The target is a universal stress protein from an Anaerolineae bacterium, or possibly one domain of it. The site was a largely hydrophobic patch where a helix lies beside a sheet, bordered by charged side chains and exposed backbone.

Target sequence: MFGHKILLATDLTDTSRAAESTAFALAKRLQVKLVMLHVILERASFGMATTLPELNDPAELTRQLQALGQSEAPEAERLILSGSPAETIVNVAKSESVDLIVVGTEGRKGIARAVLGSIAEAVVRDAPCPVMVVKSDVDG

The starting design was a 93-residue minibinder: QNFDFENDDLDLDDYEDILKKLEKEVDELDDDDEERRARIRFLIRVLREVIEASKNGGMSFPPEEKDPRKTIIFEIKTVIRALLKLIREARSQ

Structure prediction before any mutation:
């Protein structure tokens, strides 16, 4: 056990596949611990009743995260938390004493790309440790 | 030589040379902060592994990318930026 720890933040979509693969390969090659995090976006930003709960089923997201990387990193710690994505990623990196955060650059092109770009930028700005930003492999 | 790691014309051999220079700089760095020294050495290991994996085709790349080494160079650059920030902080002590 080398004592170092990598945090992978994934949105559980195709746009995170490159970041996931990089984190798995690094954790294996460096023989360090891996924490895998998915942040469920809180509805507070829209303020009102929302019609999106079925797309954000926490039980399904938990199953997806548990299944992710079972052959590559079966022992990885897996966390699903609700909150602001960038703030939650930064707080987990602090509480888990993470040595490297791995995040993707963006989501899908268009509207989603702008949102995920802001998250990566905020994580780079606020993180308590270095951040490796992995370019999305899903491109139009 | 070309020390500008942000130059888009650089290839993996260039980044291997940059890594060697960074390793020498880190070896000569007088830094009393044990935690920062450990982070710097860890990032050097990360950078070395990413470059070695790229040369051997060991990391997954997007199927659409015709030259997978260009994709990994973006990742290499993000690690170098983080490493240089730590080195700069160590020198300002």

From the binder's helix 3, F42, L43 and V46 covered target residues including L26, L30, L100 and P130, while E49 formed a salt bridge with the target's R29. Helix 4 lay along the target strand around M132 and V133. All structures and binding effects here were computed, and only experiments could confirm them.

## Round 1: E75Y/A82L

The E75Y/A82L variant's predicted interaction with the target suffered greatly. In helix 4, E75 had rested on the target's V134 and A82 on P130, but the variant could not be placed reliably. Both mutations added bulk, so crowding was plausible, though either could have been responsible.

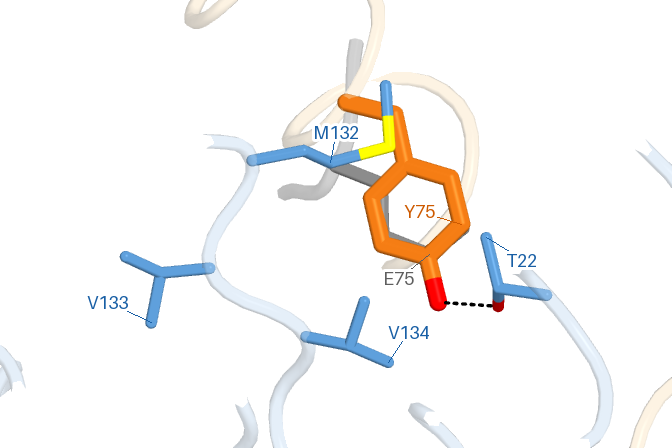
E75Y near target T22, M132, V133 and V134, with the old side chain gray, the new one orange and target residues blue. These views use one predicted model apiece and draw its polar contacts as dashes; the text follows the consensus of the predictions, so the two can differ.

## Round 2: F42Q/G58D

Given F42Q/G58D, the binder was expected to bind far worse. F42, in helix 3, had nestled among the target's H4, I6, L30, D99 and L100, whereas loop residue G58 only grazed R29. No dependable binding mode emerged. Putting a polar amide in a mostly hydrophobic pocket seemed the likelier cause, although losing glycine's flexibility may also have mattered.

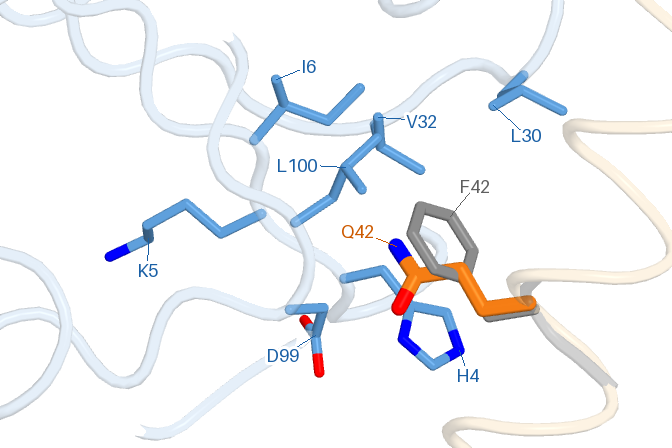
F42Q, laid onto the earlier pose, near target H4, I6, L30 and L100.

## Round 3: L43K/E64M

Predicted binding was severely impaired for L43K/E64M. L43, in helix 3, had lain against the target's P130, and loop residue E64 had hardly reached D137. The variant's placement was uncertain. A proline ring offers nothing to offset a buried charge, which made lysine the stronger suspect.

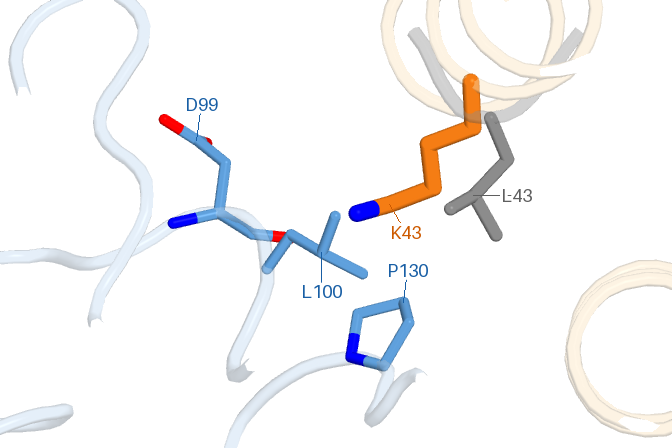
L43K, laid onto the earlier pose, near target D99, L100 and P130.

## Round 4: V50I/E75K

The V50I/E75K variant roughly kept its predicted affinity. In helix 3, V50 had only brushed the target's L26 and M132, while the larger I50 settled against M132. K75 retained the contact with V134 and added a hydrogen bond to T22. These extra contacts brought no clear net benefit.

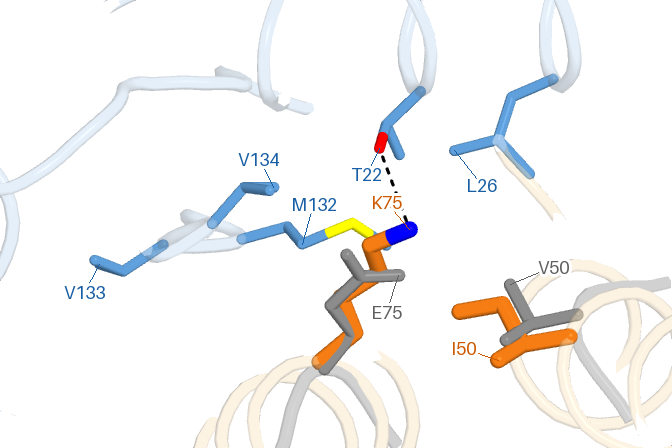
V50I and E75K near target T22, L26, M132 and V134.

## Round 5: E75K

With E75K alone, the target was modelled as engaged about as well as by the best design so far, still the starting one. K75 traded the target's V134 for packing and a hydrogen bond at T22, and the binder's F74 left T105. Tolerating a charge reversal suggested that this pose did not depend on a negative charge there.

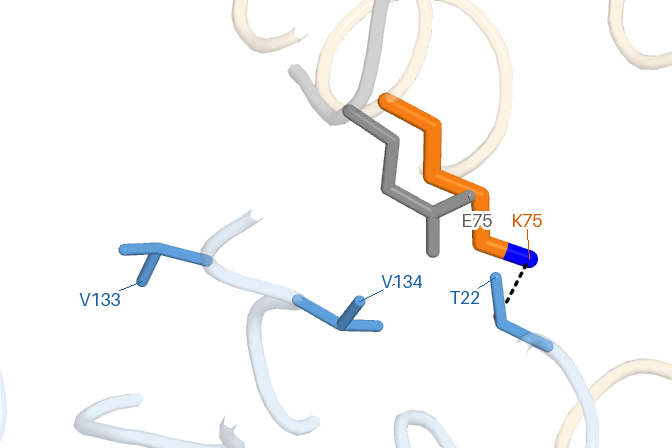
E75K near target T22, V133 and V134.

## Round 6: V46M

The predicted interaction was essentially unaffected by V46M. Valine in helix 3 had touched the target's L26 and L100, and methionine reached L30 and M132 as well. Its flexible, nonpolar chain seemed to fit this patch, but other contacts were both gained and lost, and the starting design stayed in place.

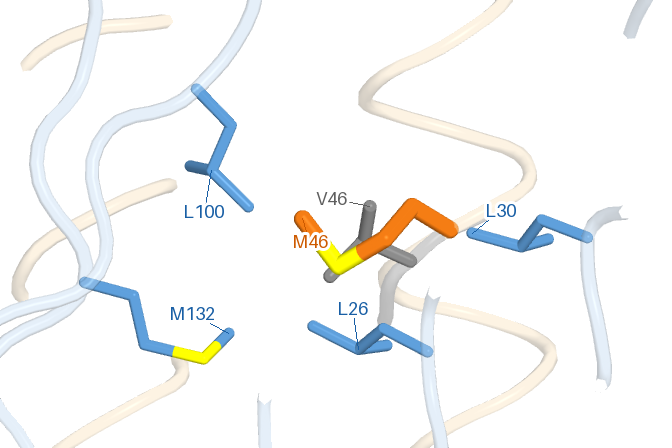
V46M near target L26, L30, L100 and M132.

## Round 7: A38R/R39F

Given A38R/R39F, the binder was predicted to bind far better, and both helix 3 mutations were carried forward. A38 had scarcely met the target's H4, whereas R38 hydrogen-bonded to it through its backbone. R39 had bonded to the backbone of P128 and touched C129, while F39 instead lay against H4, D99 and P130.

The ring may have extended the hydrophobic face beside the binder's F42, which now also reached the target's V32. The binder's T78 lost its hydrogen bond to V133. Neither mutation was tested alone, so the gain belonged to the pair.

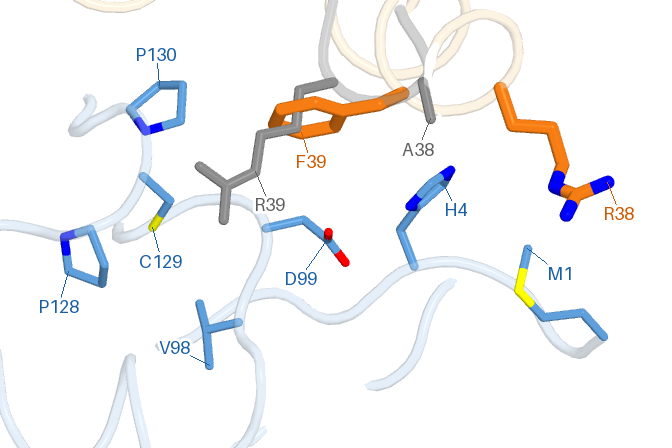
A38R and R39F near target H4, D99, P128 and P130.

## Round 8: K70A/F74M

Computed binding was badly impaired for K70A/F74M. In helix 4 of the best design so far, K70 leaned on the target's V138, and F74 on T22 and V134. The variant found no convincing pose. Shortening the lysine and removing the ring both took away packing surface, and either loss could have mattered.

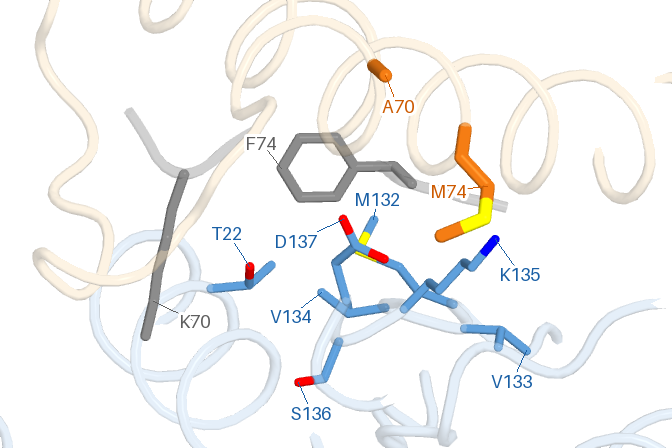
K70A and F74M near target T22, V133, V134 and K135.

## Round 9: E75R

The E75R variant lost much of its predicted affinity. E75 now sat against the target's V133, joined by a hydrogen bond between their backbones, and with arginine no reliable pose remained. Charge alone was a poor explanation, since lysine had been tolerated in the starting design. Arginine's broader tip, or the changed surroundings since round 7, may have made the difference.

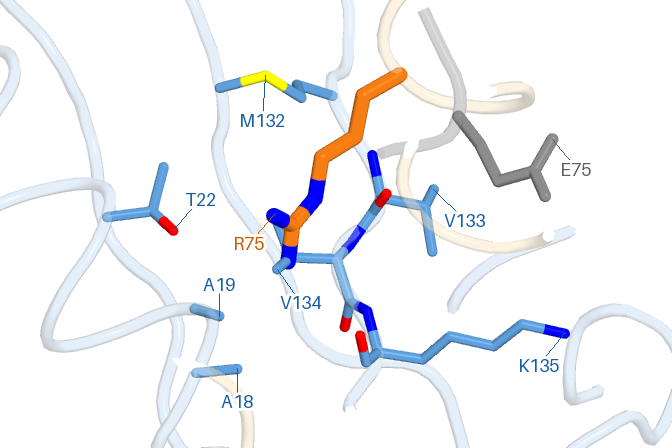
E75R, laid onto the earlier pose, near target T22, M132, V133 and V134.

## Round 10: E49Q

With E49Q in place, the target was predicted to be engaged far worse than by the best design so far. E49, in helix 3, had formed a salt bridge with the target's R29, and the variant could not be positioned with certainty. Glutamine keeps nearly the same shape while dropping the charge, so this lone mutation pointed to the charge pairing as important.

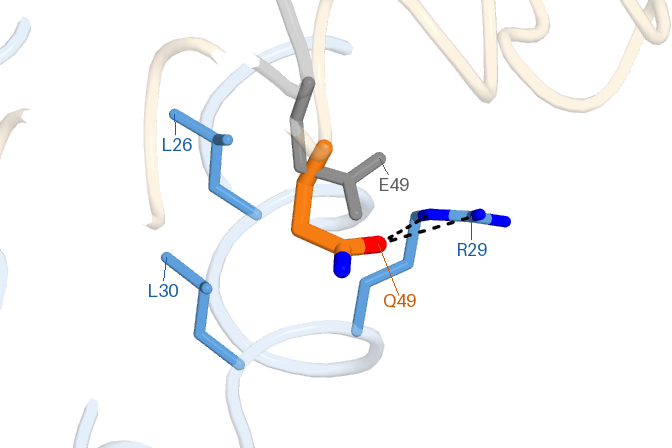
E49Q near target L26, R29 and L30.

## Round 11: I76K

The modelled interaction suffered heavily with I76K. I76, in helix 4, had packed against the target's M132, and the lysine variant had no trustworthy pose. A charge probably suited that nonpolar contact poorly, though it might also have disturbed the binder's own core.

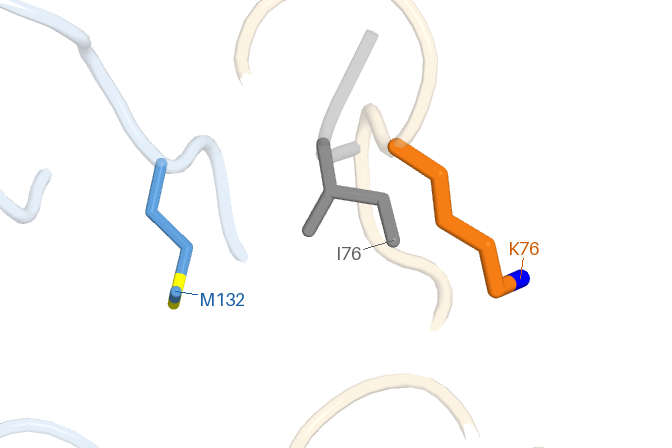
I76K near target M132.

## Round 12: M59F/T78S

Given M59F/T78S, the binder was expected to bind better, and this became the best design so far. Loop residue M59 had by then no stable contact, whereas F59 spread over T22, A25, L26 and R29 on the target's helix. In helix 4, S78 kept threonine's hydrogen bond to the backbone of V131 and also packed there.

The binder's F61 gained contacts with the target's F24 and E72, and its V50 with L26. A rigid ring may have anchored the loop, but serine's share could not be separated out.

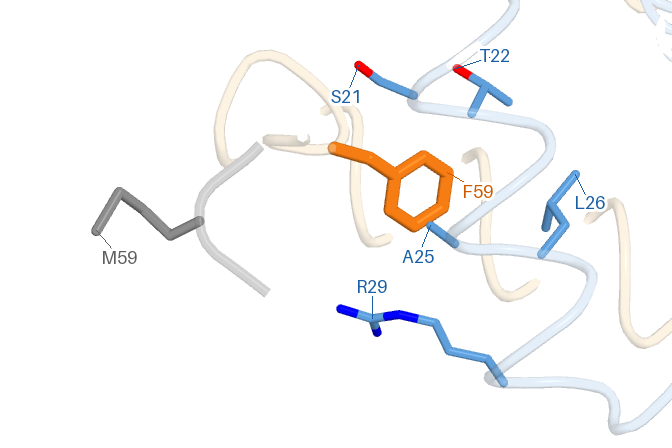
M59F, with the old binder laid onto the new pose, near target T22, A25, L26 and R29.

## Round 13: L43V/A82L

Predicted binding was strongly impaired for L43V/A82L. The binder's L43 and A82 had both touched the target's P130, and shrinking one while enlarging the other left no credible pose. A82L had also featured in round 1, hinting at limited room there, but it was never tested alone.

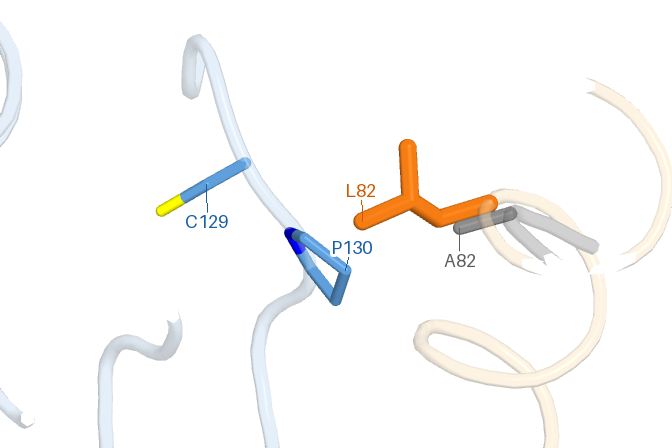
A82L, laid onto the earlier pose, near target C129 and P130.

## Round 14: F61Y

The F61Y variant kept about the same predicted affinity and was not adopted. Loop residue F61 had touched the target's S21, F24, A25 and E72. Tyrosine gave up A25, held the others and hydrogen-bonded to S21 through its backbone. The added hydroxyl was apparently accommodated without benefit.

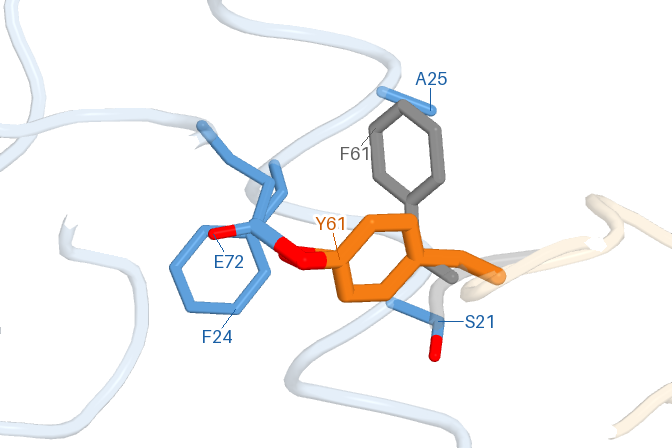
F61Y near target S21, F24, A25 and E72.

## Round 15: F42L/E49P

With F42L/E49P, modelled engagement was far worse than for the best design so far. F42 had filled the pocket around the target's H4, L30, V32 and L100, and E49 had paired with R29. The variant's position was unresolved. Proline removed the charge and can disrupt a helix. Given round 10, that might have sufficed, leaving the effect of leucine unknown.

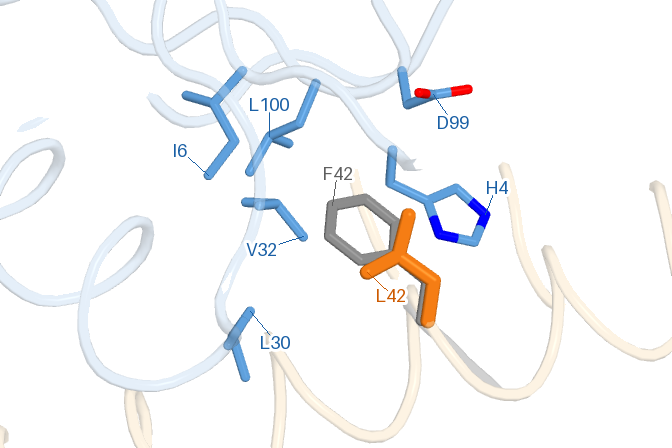
F42L, laid onto the earlier pose, near target H4, L30, V32 and L100.

## Round 16: F59Y

The computed interaction was largely unaffected by F59Y, and phenylalanine was retained. Tyrosine stayed on the target's T22 and A25 but left L26 and R29, while the binder's F61 slipped off A25. Either ring seemed adequate, despite tyrosine's smaller footprint.

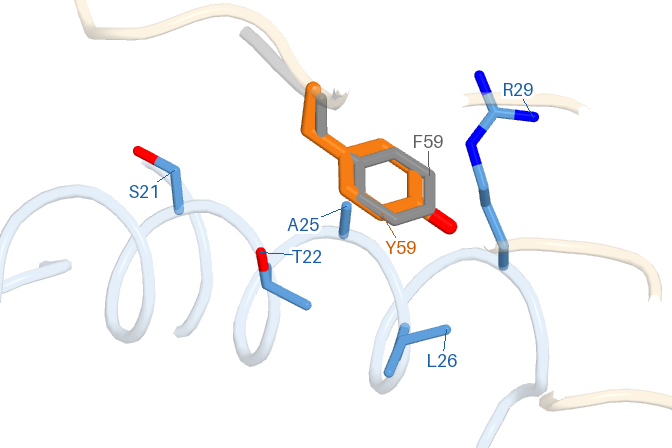
F59Y near target T22, A25, L26 and R29.

## Round 17: F39V/F61M

Given F39V/F61M, the binder was predicted to bind about the same, and neither mutation was kept. V39 held the target's P130 but lost D99, and M61 moved to A18 from the patch around F24. The pose shifted, costing the binder's F42 its contact with L100 while its R38 gained contacts with H4. Neither ring appeared indispensable, perhaps because the rearrangement compensated.

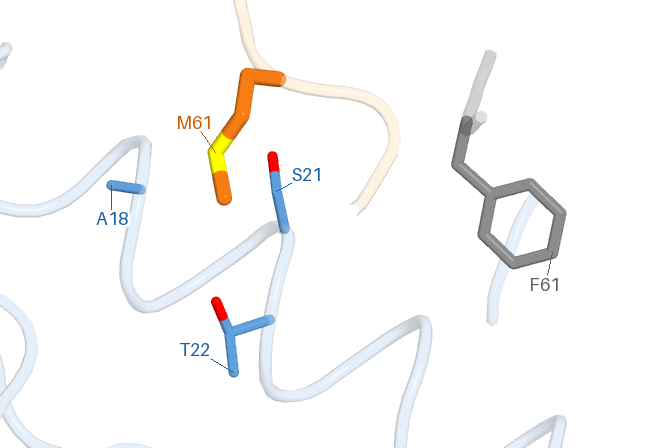
F61M, with the old binder laid onto the new pose, near target A18, S21 and T22.

## Round 18: V50L

Predicted binding improved with V50L, which was carried forward. V50 had packed on the target's L26 and M132, yet L50 only skimmed those residues and T22, so local packing did not explain the gain.

The pose shifted, however. The binder's R38 gained a salt bridge with D99 and packing on H4, and its F39 reached C129, while its F61 left F24, A25 and E72. Leucine may have helped by reseating the binder. Isoleucine had shown no such benefit in round 4, though in a different background.

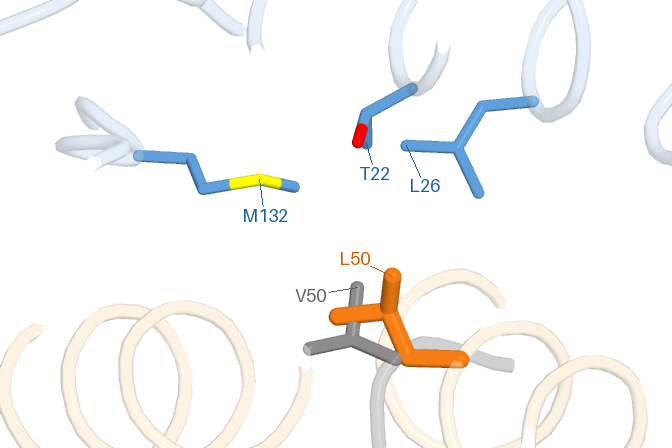
V50L near target T22, L26 and M132.

## Round 19: R38G/E65Q

The R38G/E65Q variant roughly kept its predicted affinity and was not adopted. Glycine lost arginine's hydrogen bond to the target's G3, its packing on H4 and the salt bridge with D99. In the loop, Q65 still hydrogen-bonded to D137 but left S136.

The binder's K66 lost a backbone hydrogen bond to D137, while its D67 no longer sat close to that like charge. Reduced repulsion may have offset the losses, or R38 may have mattered less than its contacts suggested.

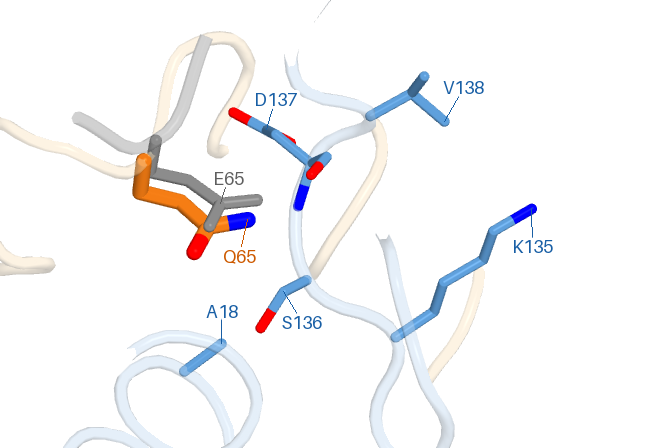
E65Q near target K135, S136, D137 and V138.

## What this target wants from a binder

The best design overall came from round 18. It carried A38R/R39F/V50L/M59F/T78S and was predicted to bind far better than the starting design, with a confidently modelled interface.

Final sequence: QNFDFENDDLDLDDYEDILKKLEKEVDELDDDDEERRRFIRFLIRVLRELIEASKNGGFSFPPEEKDPRKTIIFEIKSVIRALLKLIREARSQ

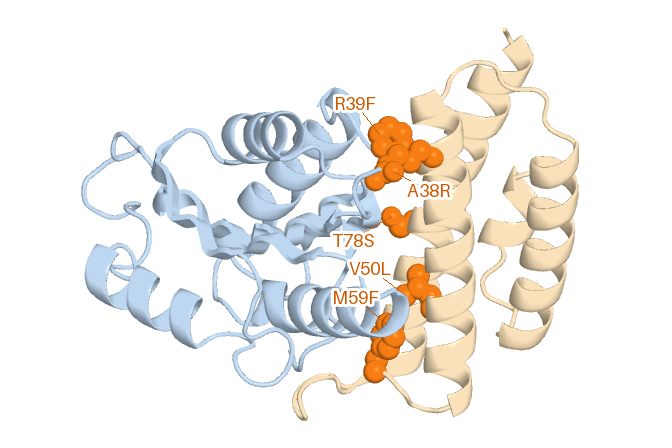
The final complex, with the target pale blue, the binder pale orange and side chains that differ from the start as orange spheres.

The predictions favored a hydrophobic face on helix 3, with F42 in the pocket by the target's L30 and L100, L43 on P130, and valine or methionine at binder position 46. Beside it they favored a negative charge at position 49, facing the target's R29, and leucine at position 50. R38 and F39 helped as a pair, though each could later be replaced alongside another mutation.

In the binder's loop, the predictions favored an aromatic ring at position 59 against the target's helix, first gained together with serine at 78, while position 61 was permissive. Along helix 4, the favored design had F74 and V79 packed on the target's strand, S78 bonded to its backbone, and a small alanine at 82.

The clearest things to avoid, each predicted to be very costly alone, were neutralizing E49, placing lysine at 76 and placing arginine at 75. Paired mutations also cautioned, less conclusively, against polar or smaller side chains at 42 and 43, trimming 70 and 74, and adding bulk at 82.